Engineer: The target is the bacterial Cys-tRNA(Pro)/Cys-tRNA(Cys) deacylase: MTPAVKMLEKAGIGFALATYEHDARHPAYGEEAVDALGLATHEVFKTLLARLDTGQLVMALVPVSDQLDLKALARAAGARKAHLADAEEAERATGYVIGGISPLGQKKRLPAFIDASAESLEQLYVSGGRRGLEICLAPADLIGLLNGLFTSLAR

The starting minibinder is: DDEEDLEEAIKLLEKEQKRSGNKLDLRKVLDIIKKEGGLDDEDLSEVIQYVLSQYMNDFEGMLKMIVKSANKRTGKKIDYEKVINKVKKEQ

Co-folded model of the target and the binder:
């Protein structure tokens, strides 16, 4: 099991796993999950890493089909600017591979910001820590585990 | 400022190009898309960042999505194949 699943089991948090056969020909990893599992796009969140002008690395969760507002992220984190981390940096910091980055069970504890649209959902999907694995859980449990903040990040 | 944001986005996209082994003149591809789309620096930066955030598994697919996103944003009908062929012809 992935570090993300182990973290949830240890915490006693209710969750469900959704699995699908990963197809290397699919153009985008986040949209693959939506298509394969028949999910609503607004319930499936991508985990993005960004570096602040202060040098700090943070994570942002937004719906897979939405634009991350980097200016909004910077403001929420108390910084002037943010830019996306490159793939190598993201993999190194989290211990996961691109297309399977979970917000849970990462190598380092990162400040977490979740798009405000998550707050009203009964459940949402995030990567389970490998391609072809999604975790379904309540937003309140997710934000609590991450000690995160709901804030408007998606456009 | 928007020019700095665009340069950062292009640098990230260039890293993805290098990882893929793609040899196109990326800056020329983007310049053509920007001009045909009538995009300013902010628009192009946002298109590139959106595509990067999709964690796509092939670079050609990323370029196709950039064209698709630019067309959606501007209402233009930029033709991916014509852009690529123009750049290859000049390389």
């Amino acid at each position: 099991m992935t570090p993300a699943v182990k973290m949830l089991e240890k915490a006693g948090i209710g969750f469900a796993l959704a699995t699908y056969e990963h197809d290397a020909r699919h153009p985008a990893y986040g949209e693959e999950a939506v298509d394969a599992l028949g999910l609503a796009t607004h319930e499936v969140f991508k985990t993005l890493l960004a570096r602040l002008d202060t040098g700090q690395l943070v994570m942002a969760l937004v719906p897979v089909s939405d634009q991350l507002d980097l200016k909004a992220l910077a403001r929420a984190a108390g910084a002037r600017k943010a830019h996306l981390a490159d793939a190598e940096e993201a993999e190194r910091a989290t211990g996961y591979v691109i297309g399977g980055i979970s917000p849970l069970g990462q190598k380092k504890r990162l400040p977490a910001f979740i798009d405000a649209s998550a707050e009203s959902l009964e459940q949402l999907y995030v990567s389970g820590g490998r391609r072809g694995l999604e975790i379904c859980l309540a937003p309140a449990d997710l934000i609590g585990l991450l000690n995160g903040l709901f804030t408007s990040l998606a456009r | 400022d928007d020019e700095e944001d665009l340069e950062e986005a292009i640098k990230l996209l260039e890293k993805e190009q290098k990882r893929s082994g793609n040899k196109l003149d990326l800056r020329k591809v983007l310049d053509i898309i920007k001009k045909e789309g009538g995009l300013d620096d902010e628009d192009l930066s946002e298109v590139i960042q959106y595509v990067l955030s999709q964690y796509m598994n092939d670079f050609e697919g990323m370029l196709k999505m950039i064209v698709k996103s630019a067309n959606k944003r501007t209402g233009k009908k930029i033709d991916y194949e014509k852009v690529i062929n123009k750049v290859k012809k000049e390389q």

Analyst: The structures and binding effects are all computed, not measured, and may be mistaken.

Engineer: The first mutant has histidine in place of Glu8, a residue in the binder's first helix that only grazes the target's His83. What happens?

Analyst: Predicted affinity increases, and this mutant becomes the parent. His8 rests against the target's His83, probably because a ring offers more packing surface than a flexible acidic side chain. Elsewhere, the binder's Gln49 meets the target's Leu84, and its Tyr55 gains a hydrogen bond to the backbone of the target's Thr47.

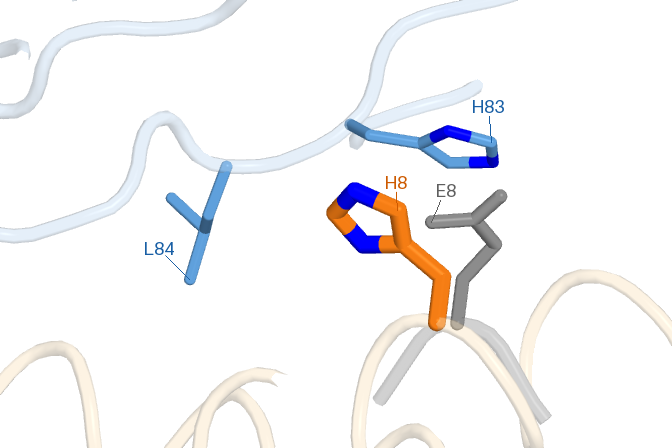
Histidine in place of Glu8 near the target's His83 and Leu84, with the old side chain gray, the new one orange and target residues blue. These views use one predicted model apiece and draw its polar contacts as dashes; a bond that most other predictions lack is treated as absent in the text.

Engineer: What about proline in place of Lys15, together with lysine in place of Gln49? Lys15, in the first helix, forms a salt bridge with the target's Asp86. Gln49, in the third, lies against the target's Leu84.

Analyst: Predicted affinity decreases sharply, so the parent stays. The complex is too uncertain to assign new contacts. Proline cannot keep the salt bridge and tends to break helices, while lysine may put a charge beside a hydrophobic residue. Either could be responsible.

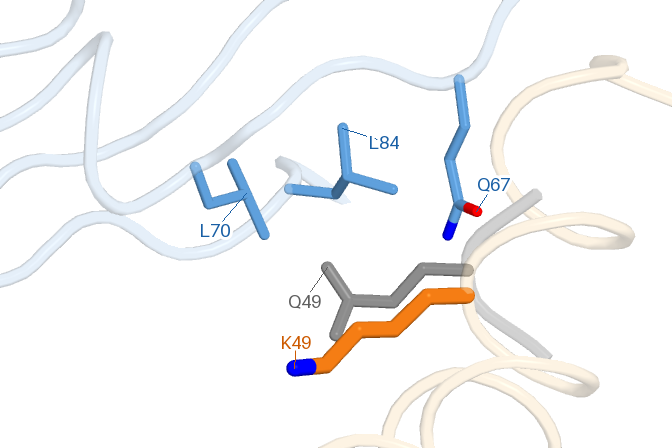
Lysine in place of Gln49, with the target's Gln67, Leu70 and Leu84.

Engineer: And glutamine in place of Tyr55? Besides its hydrogen bond to Thr47, this loop residue contacts the target's Leu48, Ile98 and Gly99.

Analyst: That increases predicted affinity, giving a new parent. Gln55 keeps the hydrogen bond and the contacts with Leu48 and Ile98, though not Gly99. The binder's Lys15 now leans on the target's Asp86, but its Glu4 loses a salt bridge to the target's Lys81, and its Gln49 leaves Leu84. The ring seems dispensable, although the contacts don't explain the gain.

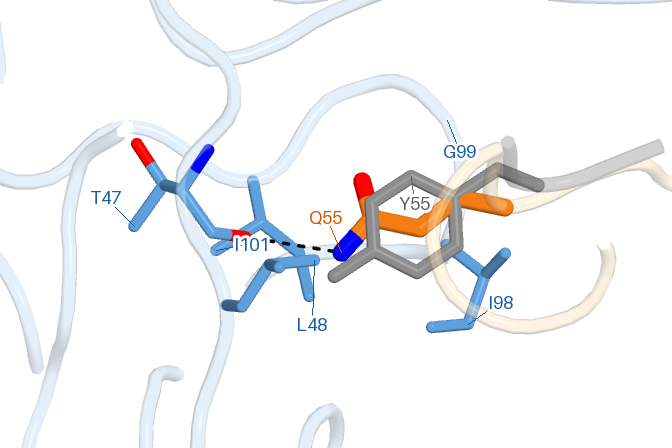
Glutamine in place of Tyr55, with the target's Thr47, Leu48, Ile98 and Gly99.

Engineer: Take leucine in place of Glu46 and threonine in place of Asn57. Glu46, in the third helix, has a backbone hydrogen bond to the target's Gln67 and a salt bridge to its Arg155. Asn57, in the loop, just brushes that target's Arg131.

Analyst: With both mutations, predicted affinity increases, and the pair is carried forward. Leu46 gives up the salt bridge but keeps the hydrogen bond and settles against Gln67. Thr57 makes only glancing contact with the target's Ile98. Packing may be worth more here than an exposed charge pair, but neither mutation can be credited alone.

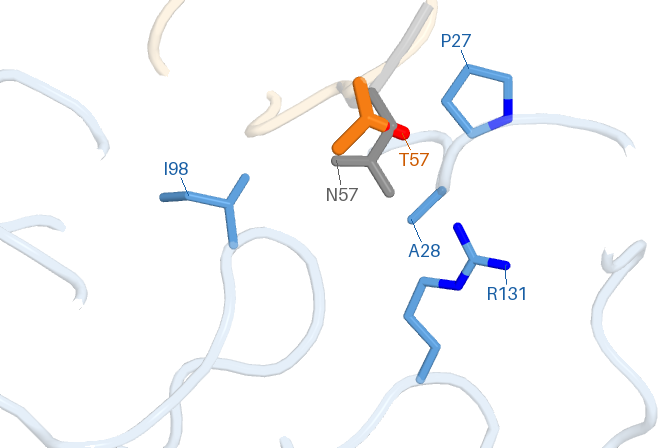
Threonine in place of Asn57, with the target's Ile98 and Arg131.

Engineer: How about alanine in place of Ser53 and isoleucine in place of Met56? Ser53, in the third helix, hydrogen-bonds to the target's Lys46 and touches its Leu48. Met56, in the loop, skims the target's Pro27, Ala28, Tyr29 and Ile98.

Analyst: There is a large decrease in predicted affinity, and both are dropped. Ala53 still touches Leu48, and Ile56 sits against Pro27. The binder's Gln55 leaves Leu48 and gains a hydrogen bond to the backbone of the target's Gly99. Losing the hydroxyl that binds Lys46 is a plausible cause, though the branched isoleucine could also disturb the loop.

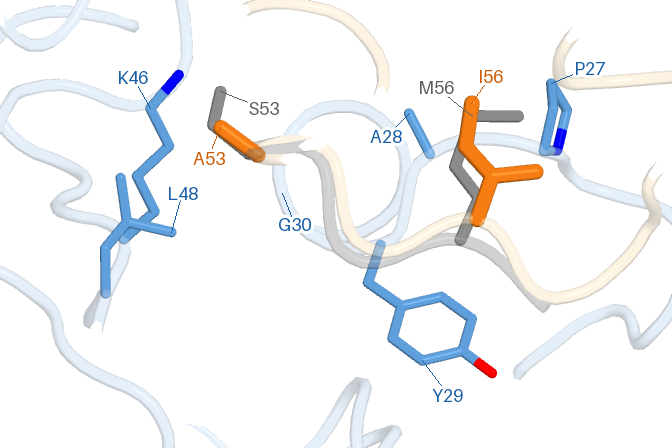
Isoleucine in place of Met56 and alanine in place of Ser53, with the target's Pro27, Lys46 and Leu48.

Engineer: Suppose we put glutamate in place of Gln54. This third-helix residue hydrogen-bonds to the target's Lys46 and the backbone of its Val64, while its own backbone bonds to that of the target's Gly30.

Analyst: Predicted affinity decreases steeply, leaving the parent unchanged. Glu54 forms a salt bridge with Lys46 and touches the target's Ala28, but the bonds to Val64 and Gly30 vanish. The binder's Tyr50 loses the target's Asp66, and its Leu46 shifts its packing from Gln67 to Arg155. Glutamine's amide both donates and accepts hydrogen bonds, whereas a carboxylate only accepts, which probably leaves Val64 without a partner.

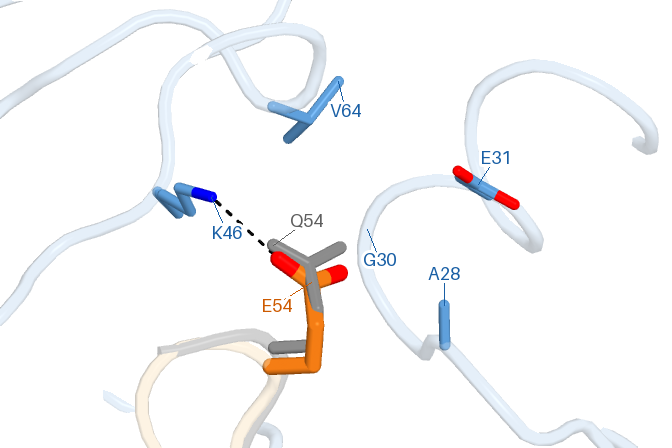
Glutamate in place of Gln54, with the target's Ala28, Gly30, Lys46 and Val64.

Engineer: What does lysine in place of Gln55 do? In the parent, that glutamine bonds to the target's Thr47 backbone and lies against its Leu48.

Analyst: It decreases predicted affinity and is not kept. Lys55 loses both interactions and rests on the target's Ile98. Tyrosine and glutamine each reach Thr47, so this spot seems to suit a neutral hydrogen-bonding group better than a charge among hydrophobic neighbors.

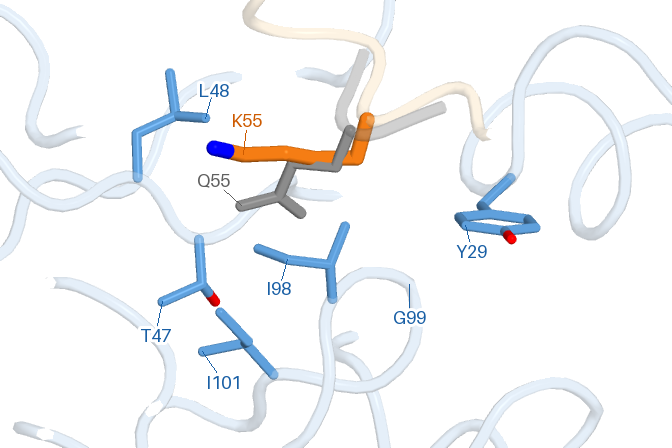
Lysine in place of Gln55, with the target's Thr47, Leu48 and Ile98.

Engineer: Next is leucine in place of Tyr50, whose ring extends from the third helix over the target's Asp66 and Gln67.

Analyst: Predicted affinity decreases greatly, so tyrosine stays. Leu50 reaches only Gln67, and the binder's Gln54 loses its hydrogen bonds to the target's Lys46 and Val64. The broad ring may both cover this loop and hold the helix where Gln54 can engage.

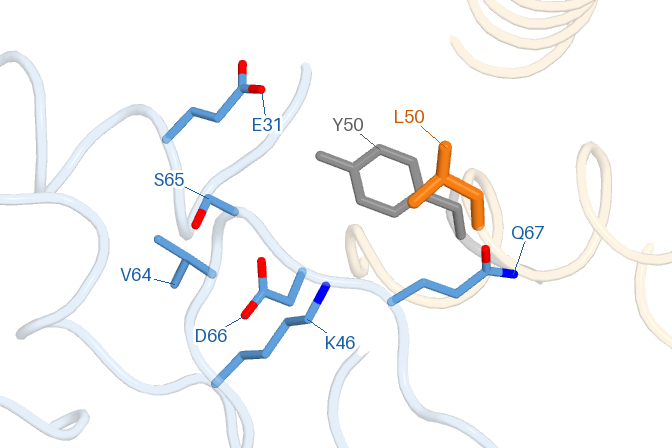
Leucine in place of Tyr50, with the target's Lys46, Val64, Asp66 and Gln67.

Engineer: And arginine in place of Gln54, the residue that bonds to the target's Gly30, Lys46 and Val64?

Analyst: The decrease in predicted affinity is large, and the parent stands. Arg54 abandons those partners to lie against the target's Glu31 in a salt bridge. The binder's Leu46 also stops packing against Gln67. As with glutamate, a new charge pair apparently cannot replace the amide's hydrogen bonds.

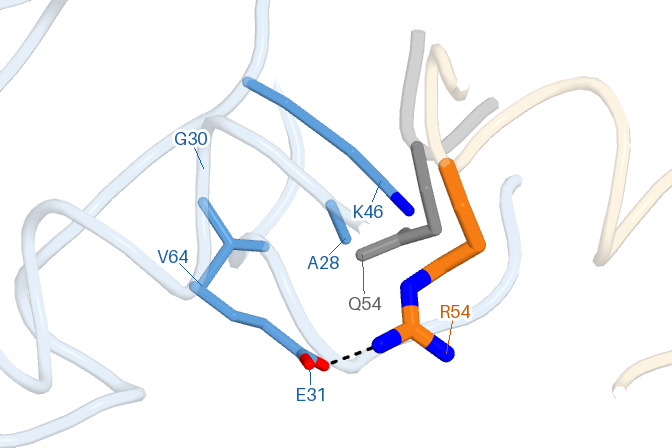
Arginine in place of Gln54, with the target's Gly30, Glu31, Lys46 and Val64.

Engineer: Consider tyrosine in place of Leu46, which contacts the target's Gln67 through both its side chain and a backbone hydrogen bond.

Analyst: Here predicted affinity decreases markedly, and leucine is retained. Tyr46 lies against the target's Gln67 and Arg155, but the backbone bond to Gln67 passes to the binder's Tyr50, and Gln54 loses the target's Lys46. The bulkier ring may push the helix out of position.

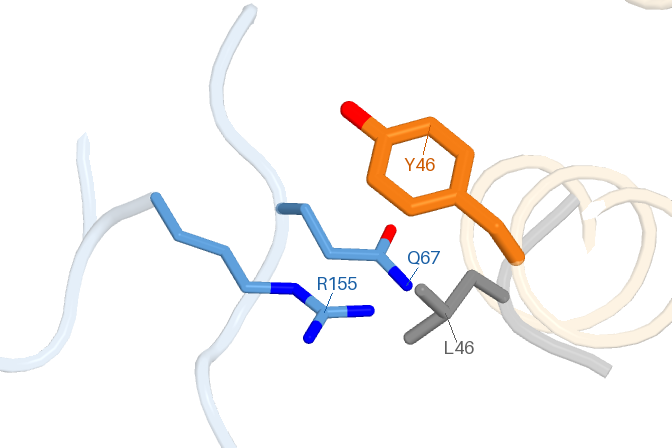
Tyrosine in place of Leu46, with the target's Gln67 and Arg155.

Engineer: What about valine in place of Leu12, which reaches from the first helix to the target's Leu84 and Asp86?

Analyst: Predicted affinity decreases, so the parent keeps leucine. Val12 touches Asp86 but seems too short for the hydrophobic contact with Leu84. The binder's Glu4 regains its salt bridge with the target's Lys81, apparently without making up the loss.

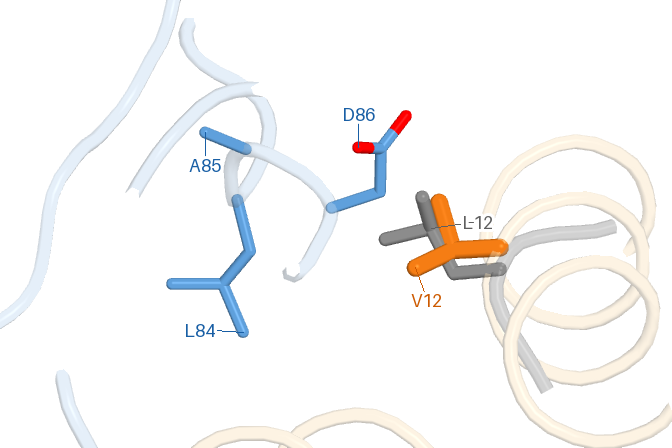
Valine in place of Leu12, with the target's Leu84 and Asp86.

Engineer: And arginine in place of Glu42, a third-helix residue with no lasting contact with the target?

Analyst: Predicted affinity is essentially unchanged, and the mutation is not adopted. Arg42 comes near the target's Arg155, another positive charge. Solvent probably softens the repulsion at this edge of the interface.

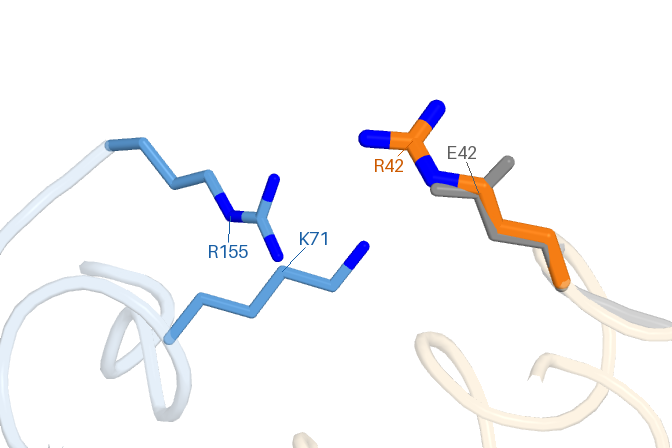
Arginine in place of Glu42, with the target's Lys71 and Arg155.

Engineer: Now phenylalanine in place of Leu12, with isoleucine in place of Leu46. The first leucine contacts the target's Leu84 and Asp86, and the second both packs and hydrogen-bonds with its Gln67.

Analyst: Together they decrease predicted affinity by a wide margin, and neither is kept. Phe12 adds the target's Ala85 to the existing contacts, while Ile46 loses the hydrogen bond and only grazes Gln67 and Arg155. Branching next to the backbone may spoil isoleucine's fit, but the larger ring could share the blame.

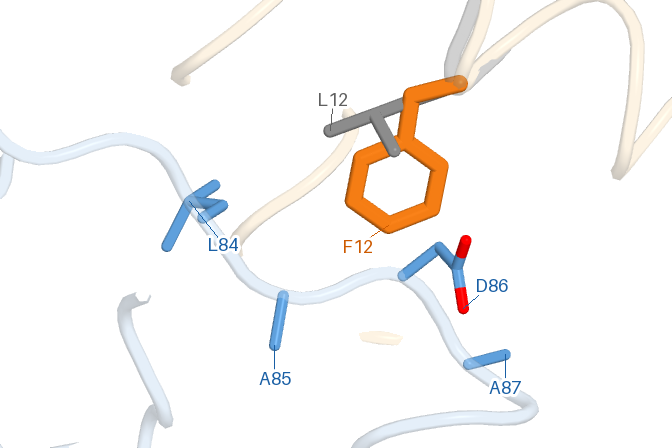
Phenylalanine in place of Leu12, with the target's Leu84, Ala85 and Asp86.

Engineer: What if alanine goes in place of Gln54, with its bonds to the target's Gly30, Lys46 and Val64?

Analyst: Predicted affinity decreases, though less than with glutamate or arginine, and glutamine stays. Ala54 loses those bonds and merely brushes the target's Ala28 and Tyr29, while the binder's Glu4 again pairs with the target's Lys81. Removing the amide seems costly, and putting a charge there costlier still.

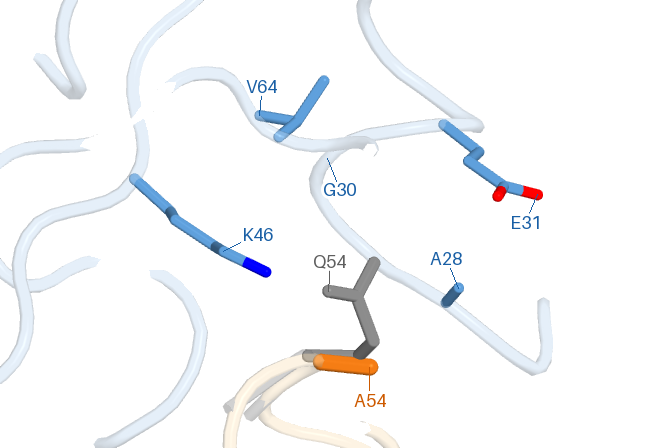
Alanine in place of Gln54, with the target's Ala28, Gly30, Lys46 and Val64.

Engineer: How about proline in place of Asp1 and histidine in place of Leu46? Asp1, at the binder's tip, grazes the target's Lys81. Leu46 has its packing and backbone bond with the target's Gln67.

Analyst: This mutant decreases predicted affinity and is set aside. Pro1 has no persistent target contact, and His46 keeps the hydrogen bond but loses the packing. That loss is the likelier cause, though the mutations are not separated.

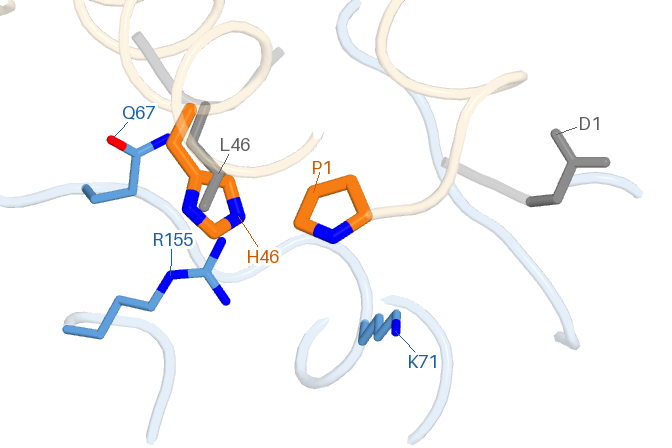
Histidine in place of Leu46 and proline in place of Asp1, with the target's Gln67, Lys71 and Arg155.

Engineer: Which design comes out best?

Analyst: The parent with histidine in place of Glu8, leucine in place of Glu46, glutamine in place of Tyr55 and threonine in place of Asn57. Its predicted affinity is far above the starting design's, and its interface is modelled with confidence.

Its sequence is: DDEEDLEHAIKLLEKEQKRSGNKLDLRKVLDIIKKEGGLDDEDLSLVIQYVLSQQMTDFEGMLKMIVKSANKRTGKKIDYEKVINKVKKEQ

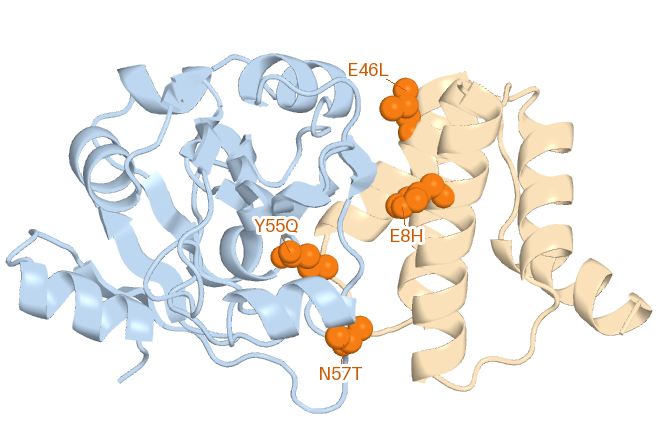
The final complex, with the target pale blue, the binder pale orange and the side chains that differ from the start as orange spheres.

Engineer: So what does this target want from a binder?

Analyst: The predictions favor neutral hydrogen-bonding groups around the binder's third helix. Gln54 engages the target's Gly30, Lys46 and Val64, and Gln55 its Thr47 backbone. Ser53 also binds Lys46, though its contribution is not isolated. Beside them, the target's Asp66 and Gln67 are best covered by tyrosine at binder position 50 and leucine at 46.

On the first helix, they favor histidine at 8 against the target's His83, and leucine at 12, long enough to reach its Leu84. The binder's Asp5 and Lys15 flank these with salt bridges to the target's Lys81 and Asp86.

They argue against charges at 54, lysine at 55, smaller side chains at 12 and 50, tyrosine at 46 and, less certainly, proline within the first helix. A new salt bridge appears to be a poor trade when it displaces well-placed hydrogen bonds.